# Shaping an antibody against a Bauldia litoralis protein

The target is UPF0235 protein SAMN02982931_00507 from Bauldia litoralis.

Target sequence: MARCFRVETGAVTVAVRLTPKASRNAMDGVAALSDGRPVAVARVTTPPADGAANKALSLLLAKTFKVPKSAVSIVSGHTSRLKQVRIEGDPDALSEIIAAWPVLS

Starting antibody Fv, numbered sequentially along each chain: VH: EVQLVESGGGLVQPGRSLKLSCLASGSTITDDSMKWIRQAPGKGLEWVASISSDGSEKYYADTVKGRFTISRDNARNTLYLQMTSLRSEDTALYYCAARDPNLNVFVMAFWGPGTVVTVSS VL: EIVLTQSPTTMAASPGEKVTLNCLASSSVNYITWYQQKSGASPKLWIYGTSNLASGVPNRFSGSGSGTSYSLAISSMEAEDVATYYCLHLSVSGTLTFGAGTKLELK

Predicted structure:
């Protein structure tokens, strides 16, 4: 499966599919969209309204990567379940964390 | 297969400088991140420095910060370590290491045999 | 700054014995990487992402752990397993930390 992220200077940008109003906050793993594009699959308990789901996703990713909240920013897809999220840090370290995520069927 | 070969080690007096080189060859791209790791005689592995694929991000161990400079010349497939103000504590076998760009592994997978640096008066 | 403490410093095992080498991180980390180094040789990547065996690593090896406590295990010791094993963590700040190593010897 191709990578769900790209390496940038001092960062990675991850393609994320976000499901709001879930039973729990979680990073589930990496899946392919119907067109074959790989995405990280995330769930948050918050409703999608007023950026609450985006804030919950940013906090979930900050916790997952062990980076400050300020290191996580949504760079596209603010109103879509499909988002691009930039995470600041050493790209090798961030990439190895993503590489350990399960591949979902 | 990627091969890494370090050179430039030698015997130097404290306070002097050396420049180490690491030449990458084989079928693997040398434009990934690379690192210098050292090992003092009879001791464990110690990280020295890291450099990103394009050379724009550089990281140093506190023990060498301000004295050592990591750099790369991707056109020549070569990694460098400029060492200045050398101390007896810098005596070690210096390895260069790289990830395998063909695998989904983001840690060091290829290592050279190392070059010996001895700092003694 | 993460400190990795490996235990024991030295271990001896007879052929066929189960071996467990420990790596304790000073604070929670996402993963640990393990390297094998035989006397006179360069280190070899052995286990990455805590539990994934590198290419060519025998299936008798396994890695496990989470949080601060990680281990490398050998289900049945063989003479070729004699080496020093180092755990490593690469932080999101770009710093690398090695443990001091565990020297595994044949009893």
């Amino acid at each position: 499966m191709a990578r769900c992220f790209r390496v940038e200077t001092g960062a990675v940008t991850v393609a994320v599919r976000l499901t709001p109003k879930a039973s729990r906050n979680a990073m589930d793993g990496v899946a392919a969209l119907s067109d074959g594009r790989p995405v990280a699959v995330a769930r948050v308990t918050t409703p999608p309204a007023d950026g609450a789901a985006n804030k919950a996703l940013s906090l979930l990713l900050a916790k997952t990567f062990k980076v400050p909240k300020s290191a996580v920013s949504i760079v596209s897809g603010h109103t879509s379940r499909l988002k691009q999220v930039r995470i600041e840090g050493d790209p090798d370290a961030l990439s190895e964390i993503i590489a350990a995520w399960p591949v979902l069927s | 297969e990627v091969q890494l070969v370090e050179s430039g080690g030698g015997l130097v007096q404290p306070g002097r400088s050396l420049k180490l080189s690491c030449l990458a060859s084989g079928s693997t791209i040398t434009d990934d991140s690379m690192k210098w790791i050292r090992q003092a005689p009879g001791k464990g592995l110690e990280w020295v420095a890291s450099i990103s694929s394009d050379g724009s991000e550089k990281y140093y161990a506190d023990t060498v910060k301000g004295r050592f400079t990591i750099s790369r010349d991707n056109a020549r497939n070569t990694l460098y370590l400029q060492m200045t103000s050398l101390r007896s504590e810098d005596t070690a076998l210096y390895y260069c290491a790289a990830r395998d760009p063909n695998l989904n592994v983001f840690v060091m997978a290829f290592w050279g045999p190392g070059t010996v640096v001895t700092v003694s008066s | 700054e993460i400190v990795l403490t490996q235990s024991p410093t030295t271990m001896a095992a007879s052929p066929g014995e189960k071996v467990t080498l420990n790596c304790l991180a000073s604070s929670s980390v996402n993963y640990i990487t393990w390297y094998q180094q035989k006397s006179g040789a360069s280190p070899k990547l052995w286990i990455y992402g805590t539990s994934n065996l590198a290419s060519g690593v025998p299936n008798r090896f396994s890695g496990s752990g989470s949080g601060t406590s990680y281990s490398l295990a050998i289900s049945s010791m063989e003479a070729e397993d004699v080496a020093t094993y180092y755990c490593l963590h690469l932080s999101v700040s770009g710093t690398l930390t090695f443990g001091a190593g565990t020297k595994l010897e044949l009893k």

Every structure here is computed, and every verdict on binding comes from a prediction of interface quality rather than a measurement.

## CDR-H2, CDR-L3 and CDR-H1

The first candidate, VH Glu57Ser in CDR-H2, is predicted to be neutral. The glutamate rests against target Thr9, while the shorter serine only grazes Thr9 and Gly10 in that loop, which suggests this packing contributes little. The starting design remains the incumbent, the best design so far and the base for the next candidate.

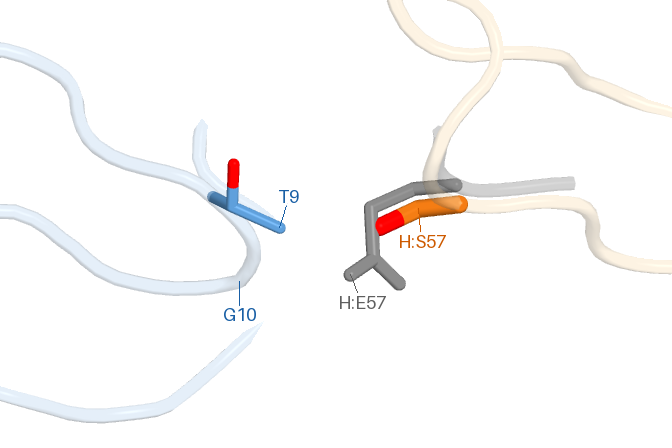
VH Glu57Ser, with the old side chain in gray, the new one in orange, and target Thr9 and Gly10 in blue. Here and below, any dashes link polar atoms that lie close in one sampled model; some don't hold up in repeat predictions, and the text doesn't count them.

With VL Val92Arg in CDR-L3, predicted binding is far weaker. Valine nestles against target Val67 and Leu94 while its backbone hydrogen-bonds to the backbone of target Asp90. With arginine, the model finds no reliable placement for the antibody, probably because a long, charged side chain fits poorly against that hydrophobic patch. Valine stays.

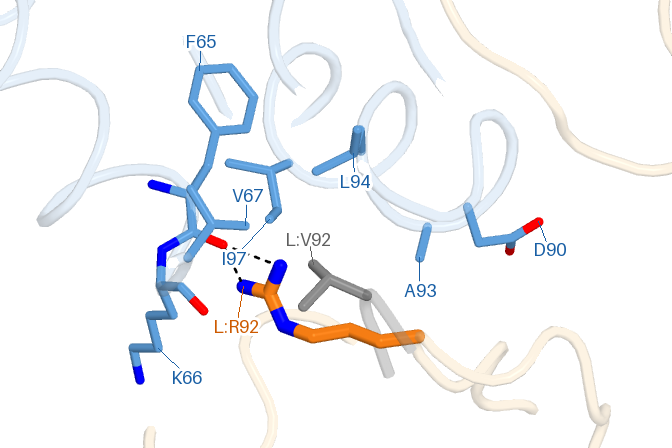
VL Val92Arg among target residues including Val67, Asp90 and Leu94.

Next door, VL Ser91Ile is predicted to be strongly deleterious. Serine only brushes target Asp90 and Ala93, yet replacing it leaves the docking uncertain. Such light contacts do not explain the loss, though a bulkier, branched residue might distort CDR-L3.

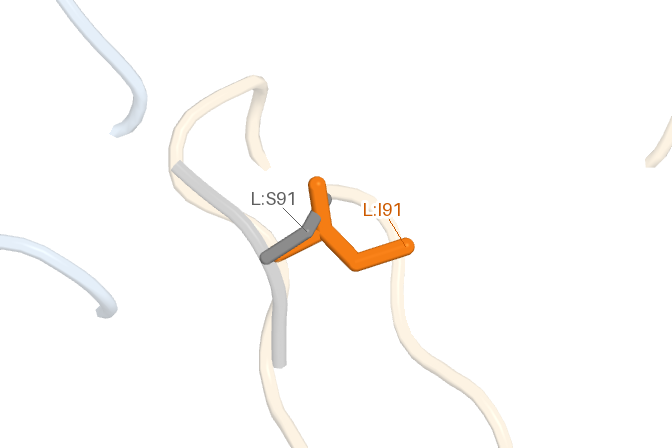
VL Ser91Ile overlaid on the incumbent's pose, with no target residue near enough to draw.

Combining VH Ser33Val, VH Tyr59Gly and VL Ser91Asn makes the antibody much less likely to bind, by the model. In the incumbent, VH Ser33 in CDR-H1 hydrogen-bonds to target Asp92, VH Tyr59 skims target Asp90 and Pro91, and VL Ser91 makes its light contacts. The candidate has no convincing pose. Valine lacks the hydroxyl for that hydrogen bond, but VL position 91 already looks sensitive, so the blame cannot be assigned. All three substitutions are dropped.

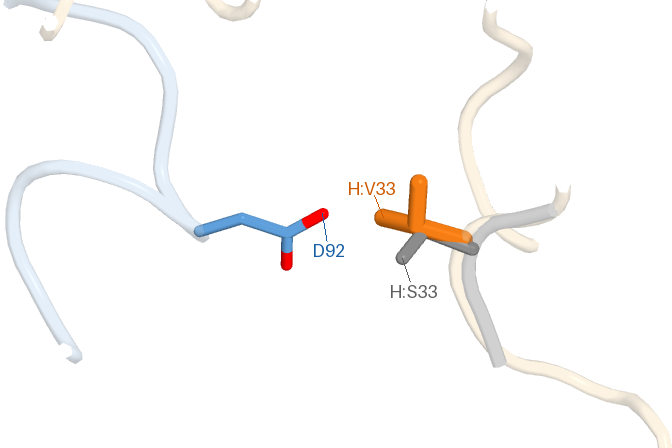
VH Ser33Val overlaid on the incumbent's pose, beside target Asp92.

## CDR-H3 and the target's N-terminus

The modelled interaction gets stronger with VH Asn102Arg in CDR-H3. Neither residue makes a lasting contact with the target, so the effect appears indirect. Nearby, VH Asn104 gains a hydrogen bond to the backbone of target Met1 and settles against Ala2 and Arg3. Meanwhile VH Phe106 gives up its packing with target Phe5 and Glu96, along with its backbone hydrogen bond to Glu96. The loop may be shifting toward the target's N-terminus. This candidate becomes the incumbent.

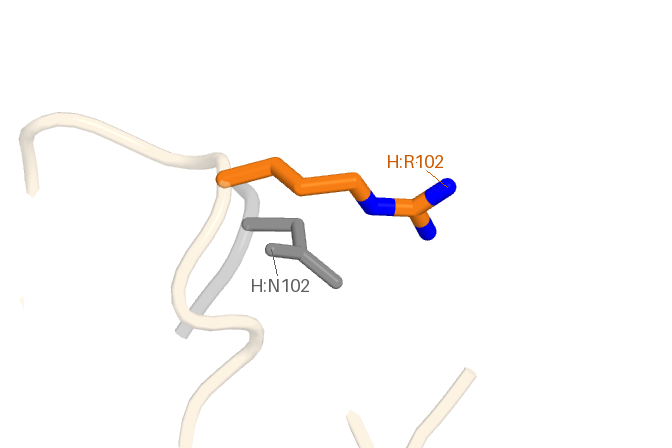
VH Asn102Arg, with no target residue close enough to show.

## The VL loops and the target's helix

VL Ser93Thr in CDR-L3 leaves predicted binding about the same. Neither side chain holds a steady contact with the target, so the added methyl group seems to have nothing to engage. Serine is retained.

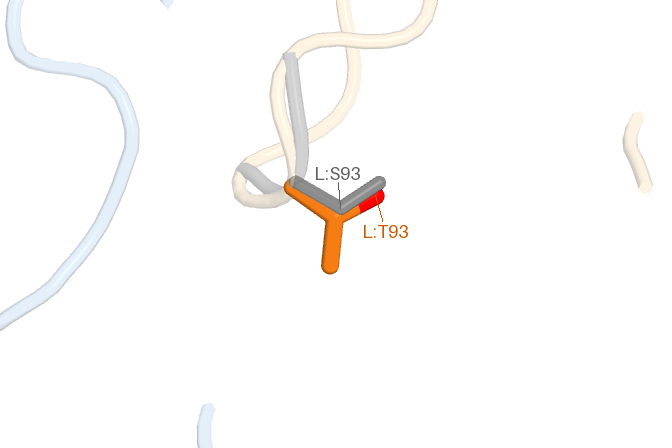
VL Ser93Thr, with no target residue within drawing distance.

Together, VL Tyr31Leu, Asn52Lys and Val92Pro are predicted to be beneficial. In CDR-L1, leucine keeps the tyrosine's packing against target Glu96 and Ile97 and adds Ala100, a turn further along the helix. In CDR-L2, lysine preserves the asparagine's hydrogen bond to the backbone of target Ala99. In CDR-L3, proline maintains both the contact with target Val67 and the backbone hydrogen bond with Asp90.

Elsewhere, VH Phe106 picks up packing against target Glu96 and Ala99, while VH Asn104 loses its recent hold on the target's N-terminus. Leucine may suit the helix's nonpolar surface, and proline may stiffen its loop, but no substitution is tested alone against this incumbent. All three are carried forward.

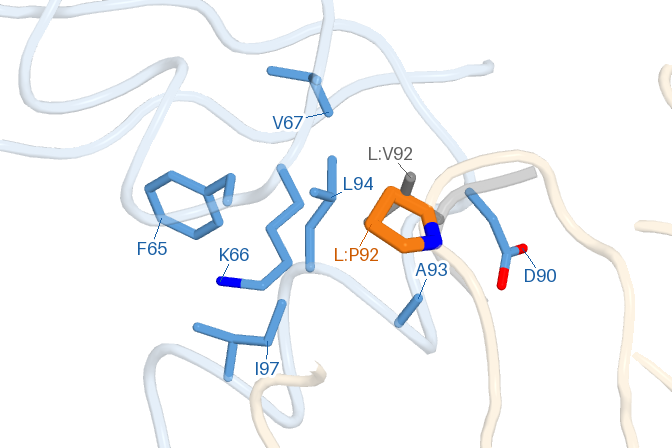
VL Val92Pro with target residues including Val67, Asp90 and Leu94.

On this new background, VL Ser93Thr is again predicted to be neutral. Serine has no stable contact, whereas threonine just reaches target Asp90, and VH Phe106 loses its packing against target Asp92. The incumbent is unchanged.

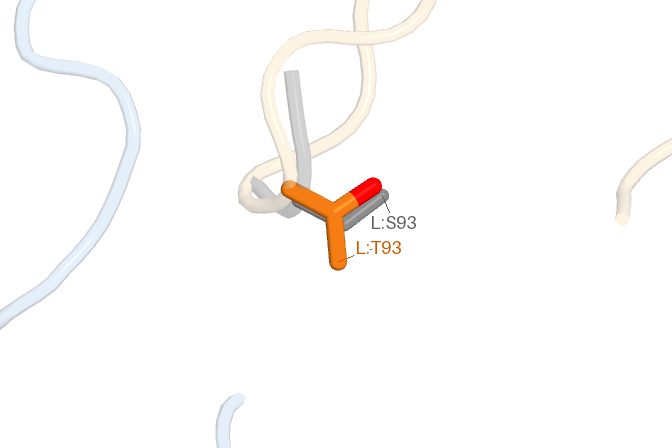
VL Ser93Thr on the updated design, with no target residue near enough to draw.

The modelled interaction also holds level with VL Thr95Val in CDR-L3. The swap trades a hydroxyl for a methyl while keeping the shape, and neither residue consistently engages the target. It is not kept.

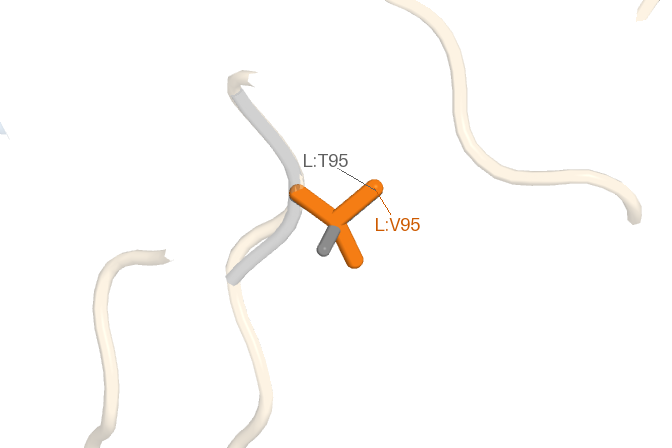
VL Thr95Val, with no target residue close enough to appear.

In CDR-L1, VL Thr33Ser is about as likely to bind as the incumbent, by the model. Both residues carry a hydroxyl and hydrogen-bond to target Glu96, which plausibly explains the tie. The backbone of VH Pro101 also gains a hydrogen bond to target Arg3, and VH Arg99 no longer sits close to that like charge. These attractive-looking changes bring no clear net gain, and threonine stays.

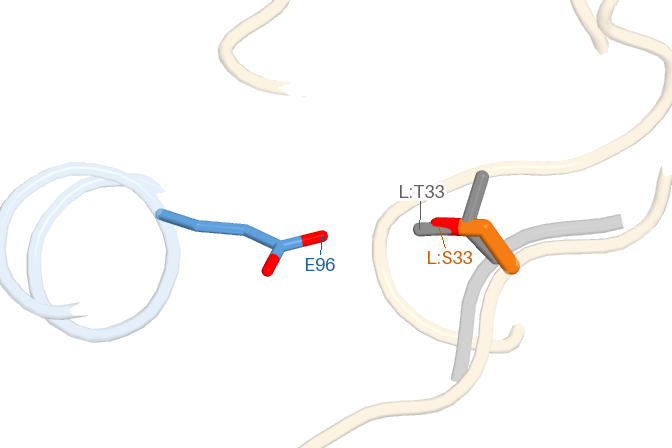
VL Thr33Ser next to target Glu96.

## Around the target's Asp90, Asp92 and Glu96

Predicted binding is far weaker for the trio VH Glu57Thr, VH Asn104Asp and VL Gly94Arg. Beforehand, VH Glu57 lies against target Thr9, VH Asn104 grazes target Arg3, and VL Gly94 grazes target Asp90. Afterwards, the model cannot place the antibody with confidence. Aspartate near arginine and arginine near aspartate sound complementary, but opposite charges also need room and suitable geometry. Replacing glycine may crowd or strain CDR-L3, although the other substitutions could be responsible.

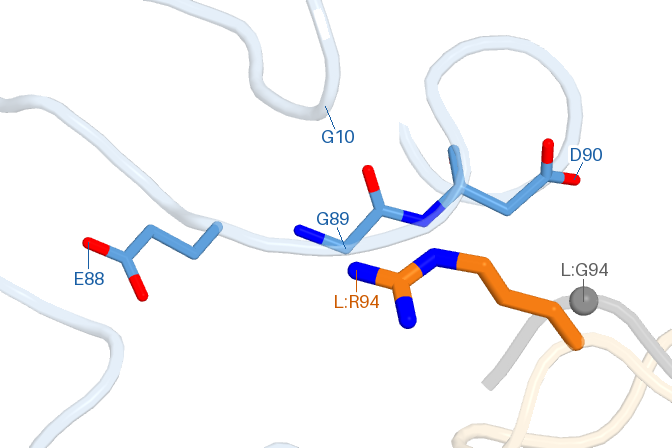
VL Gly94Arg overlaid on the incumbent's pose, with target Gly10, Glu88, Gly89 and Asp90.

A candidate carrying VH Lys35Thr, VH Asn104Glu and VL Leu31His is predicted to be highly deleterious. The incumbent's VH Lys35 forms a salt bridge with target Asp92, which threonine cannot reproduce. Histidine puts a polar ring where leucine meets target Glu96, Ile97 and Ala100, and glutamate replaces an asparagine that lightly touches target Arg3. No dependable complex emerges. Losing the salt bridge is a plausible cause, but it is not isolated.

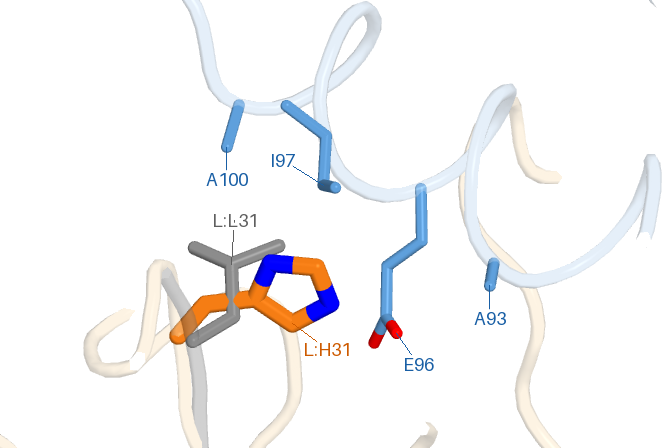
VL Leu31His overlaid on the incumbent's pose, with target Ala93, Glu96, Ile97 and Ala100.

With VH Lys35His, VL Ser28Asp and VL Gly94Lys, the modelled interaction gets much weaker. VL Ser28 and Gly94 originally make only glancing contact with target Lys66 and Asp90, respectively, and the candidate yields no trustworthy pose in which to look for new charge pairs. Histidine, shorter and mostly uncharged, is probably a poor substitute for lysine opposite target Asp92. Suspicion again falls on VH position 35 and VL position 94, without separating them. None of these three combinations is adopted.

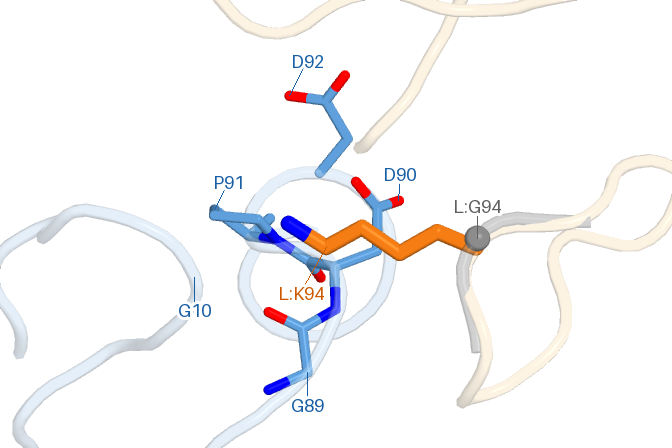
VL Gly94Lys overlaid on the incumbent's pose, with target residues including Gly89, Asp90 and Asp92.

VL Pro92Ala is predicted to be neutral. Alanine loses the packing against target Val67 but keeps the backbone hydrogen bond with Asp90. With valine, proline and alanine all accommodated, and arginine not, this position seems to need a compact residue that permits the backbone pairing. Proline remains, although its rigid ring appears dispensable.

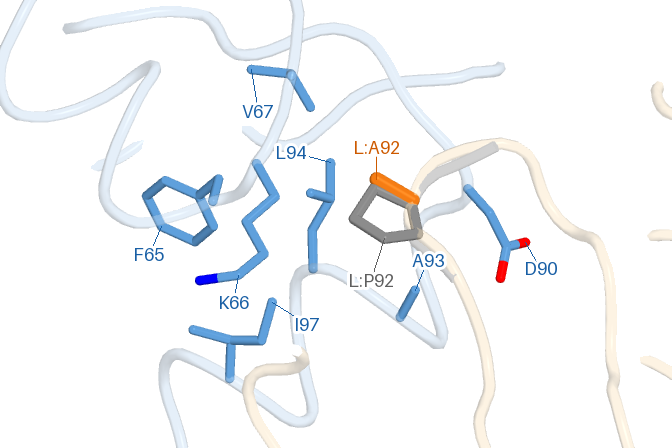
VL Pro92Ala with target residues including Val67, Asp90 and Leu94.

By the model, VL Thr33Arg is far less likely to bind. Threonine hydrogen-bonds to target Glu96, and arginine could in principle form a salt bridge there, but the predicted docking becomes unreliable. Since serine is tolerated, excess size is a reasonable explanation. The incumbent stands.

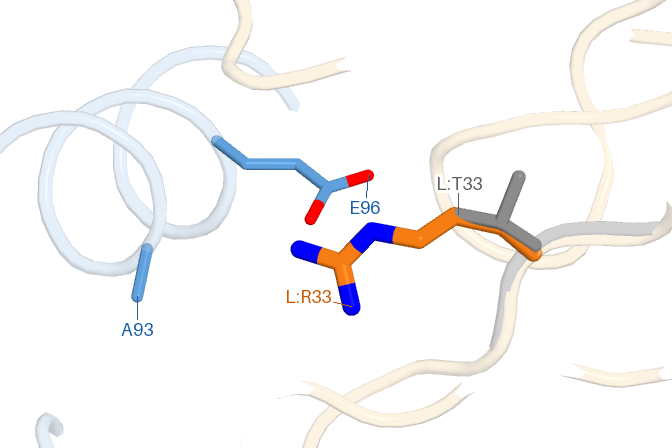
VL Thr33Arg overlaid on the incumbent's pose, with target Ala93 and Glu96.

## CDR-H3 and the target's Arg3

For VH Leu103Ser in CDR-H3, predicted binding is stronger. Leucine only brushes target Arg3, whereas serine brings a backbone hydrogen bond to it. The smaller, polar residue may let the loop settle into a better bonding position. The gain comes even though VH Asp32 now lies near the like-charged target Asp92 and VH Phe106 stops packing against that residue. The substitution is kept.

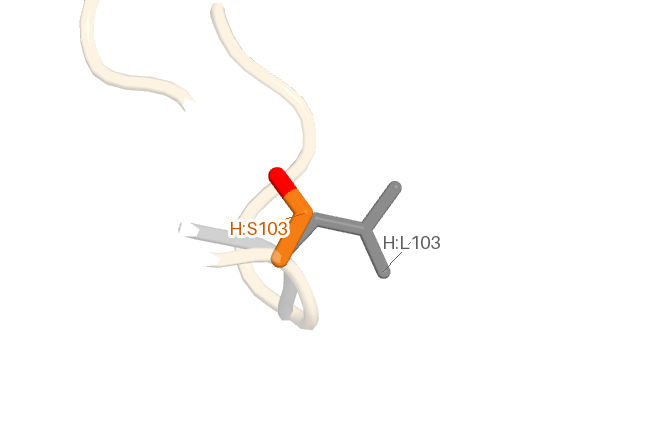
VH Leu103Ser, with no target residue drawn.

## The whole interface

The best design overall carries VH Asn102Arg and Leu103Ser together with VL Tyr31Leu, Asn52Lys and Val92Pro. Its predicted binding is far stronger than that of the starting antibody, and its interface is modelled with confidence.

Final sequence: VH: EVQLVESGGGLVQPGRSLKLSCLASGSTITDDSMKWIRQAPGKGLEWVASISSDGSEKYYADTVKGRFTISRDNARNTLYLQMTSLRSEDTALYYCAARDPRSNVFVMAFWGPGTVVTVSS VL: EIVLTQSPTTMAASPGEKVTLNCLASSSVNLITWYQQKSGASPKLWIYGTSKLASGVPNRFSGSGSGTSYSLAISSMEAEDVATYYCLHLSPSGTLTFGAGTKLELK

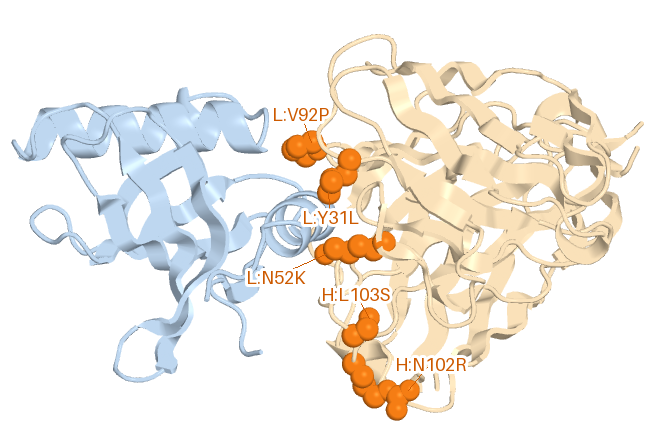
The final complex, with the target in pale blue, the antibody in pale orange and the substituted side chains as orange spheres.

The predictions favor a binder that surrounds the target helix from Pro91 to Ala100 and gives its acidic residues well-fitted partners. Target Asp92 takes a positive charge from VH Lys35 and a hydroxyl from VH Ser33, though neither is tested alone. Target Glu96 pairs with a small hydroxyl residue, threonine or serine, at VL position 33.

Nonpolar side chains supply much of the packing: VL Leu31 against target Glu96, Ile97 and Ala100, VL Leu90 against target Asp92 and Ala93, and VH Phe106 between the helix and target Arg3 and Phe5. A compact residue at VL position 92 preserves the backbone pairing with target Asp90, while VL Asn30 and Lys52 hydrogen-bond to the target backbone at Thr64 and Ala99. In CDR-H3, the model prefers VH Arg102 and Ser103, apparently for their effect on the loop that meets target Arg3.

The predictions argue against arginine at VL positions 33 and 92 and isoleucine at VL position 91. Less certainly, because the evidence comes from combinations, they discourage replacing VH Lys35, putting an acid at VH position 104 or putting a long, basic residue at VL position 94. Near this target's acidic residues, fit appears to matter more than added positive charge.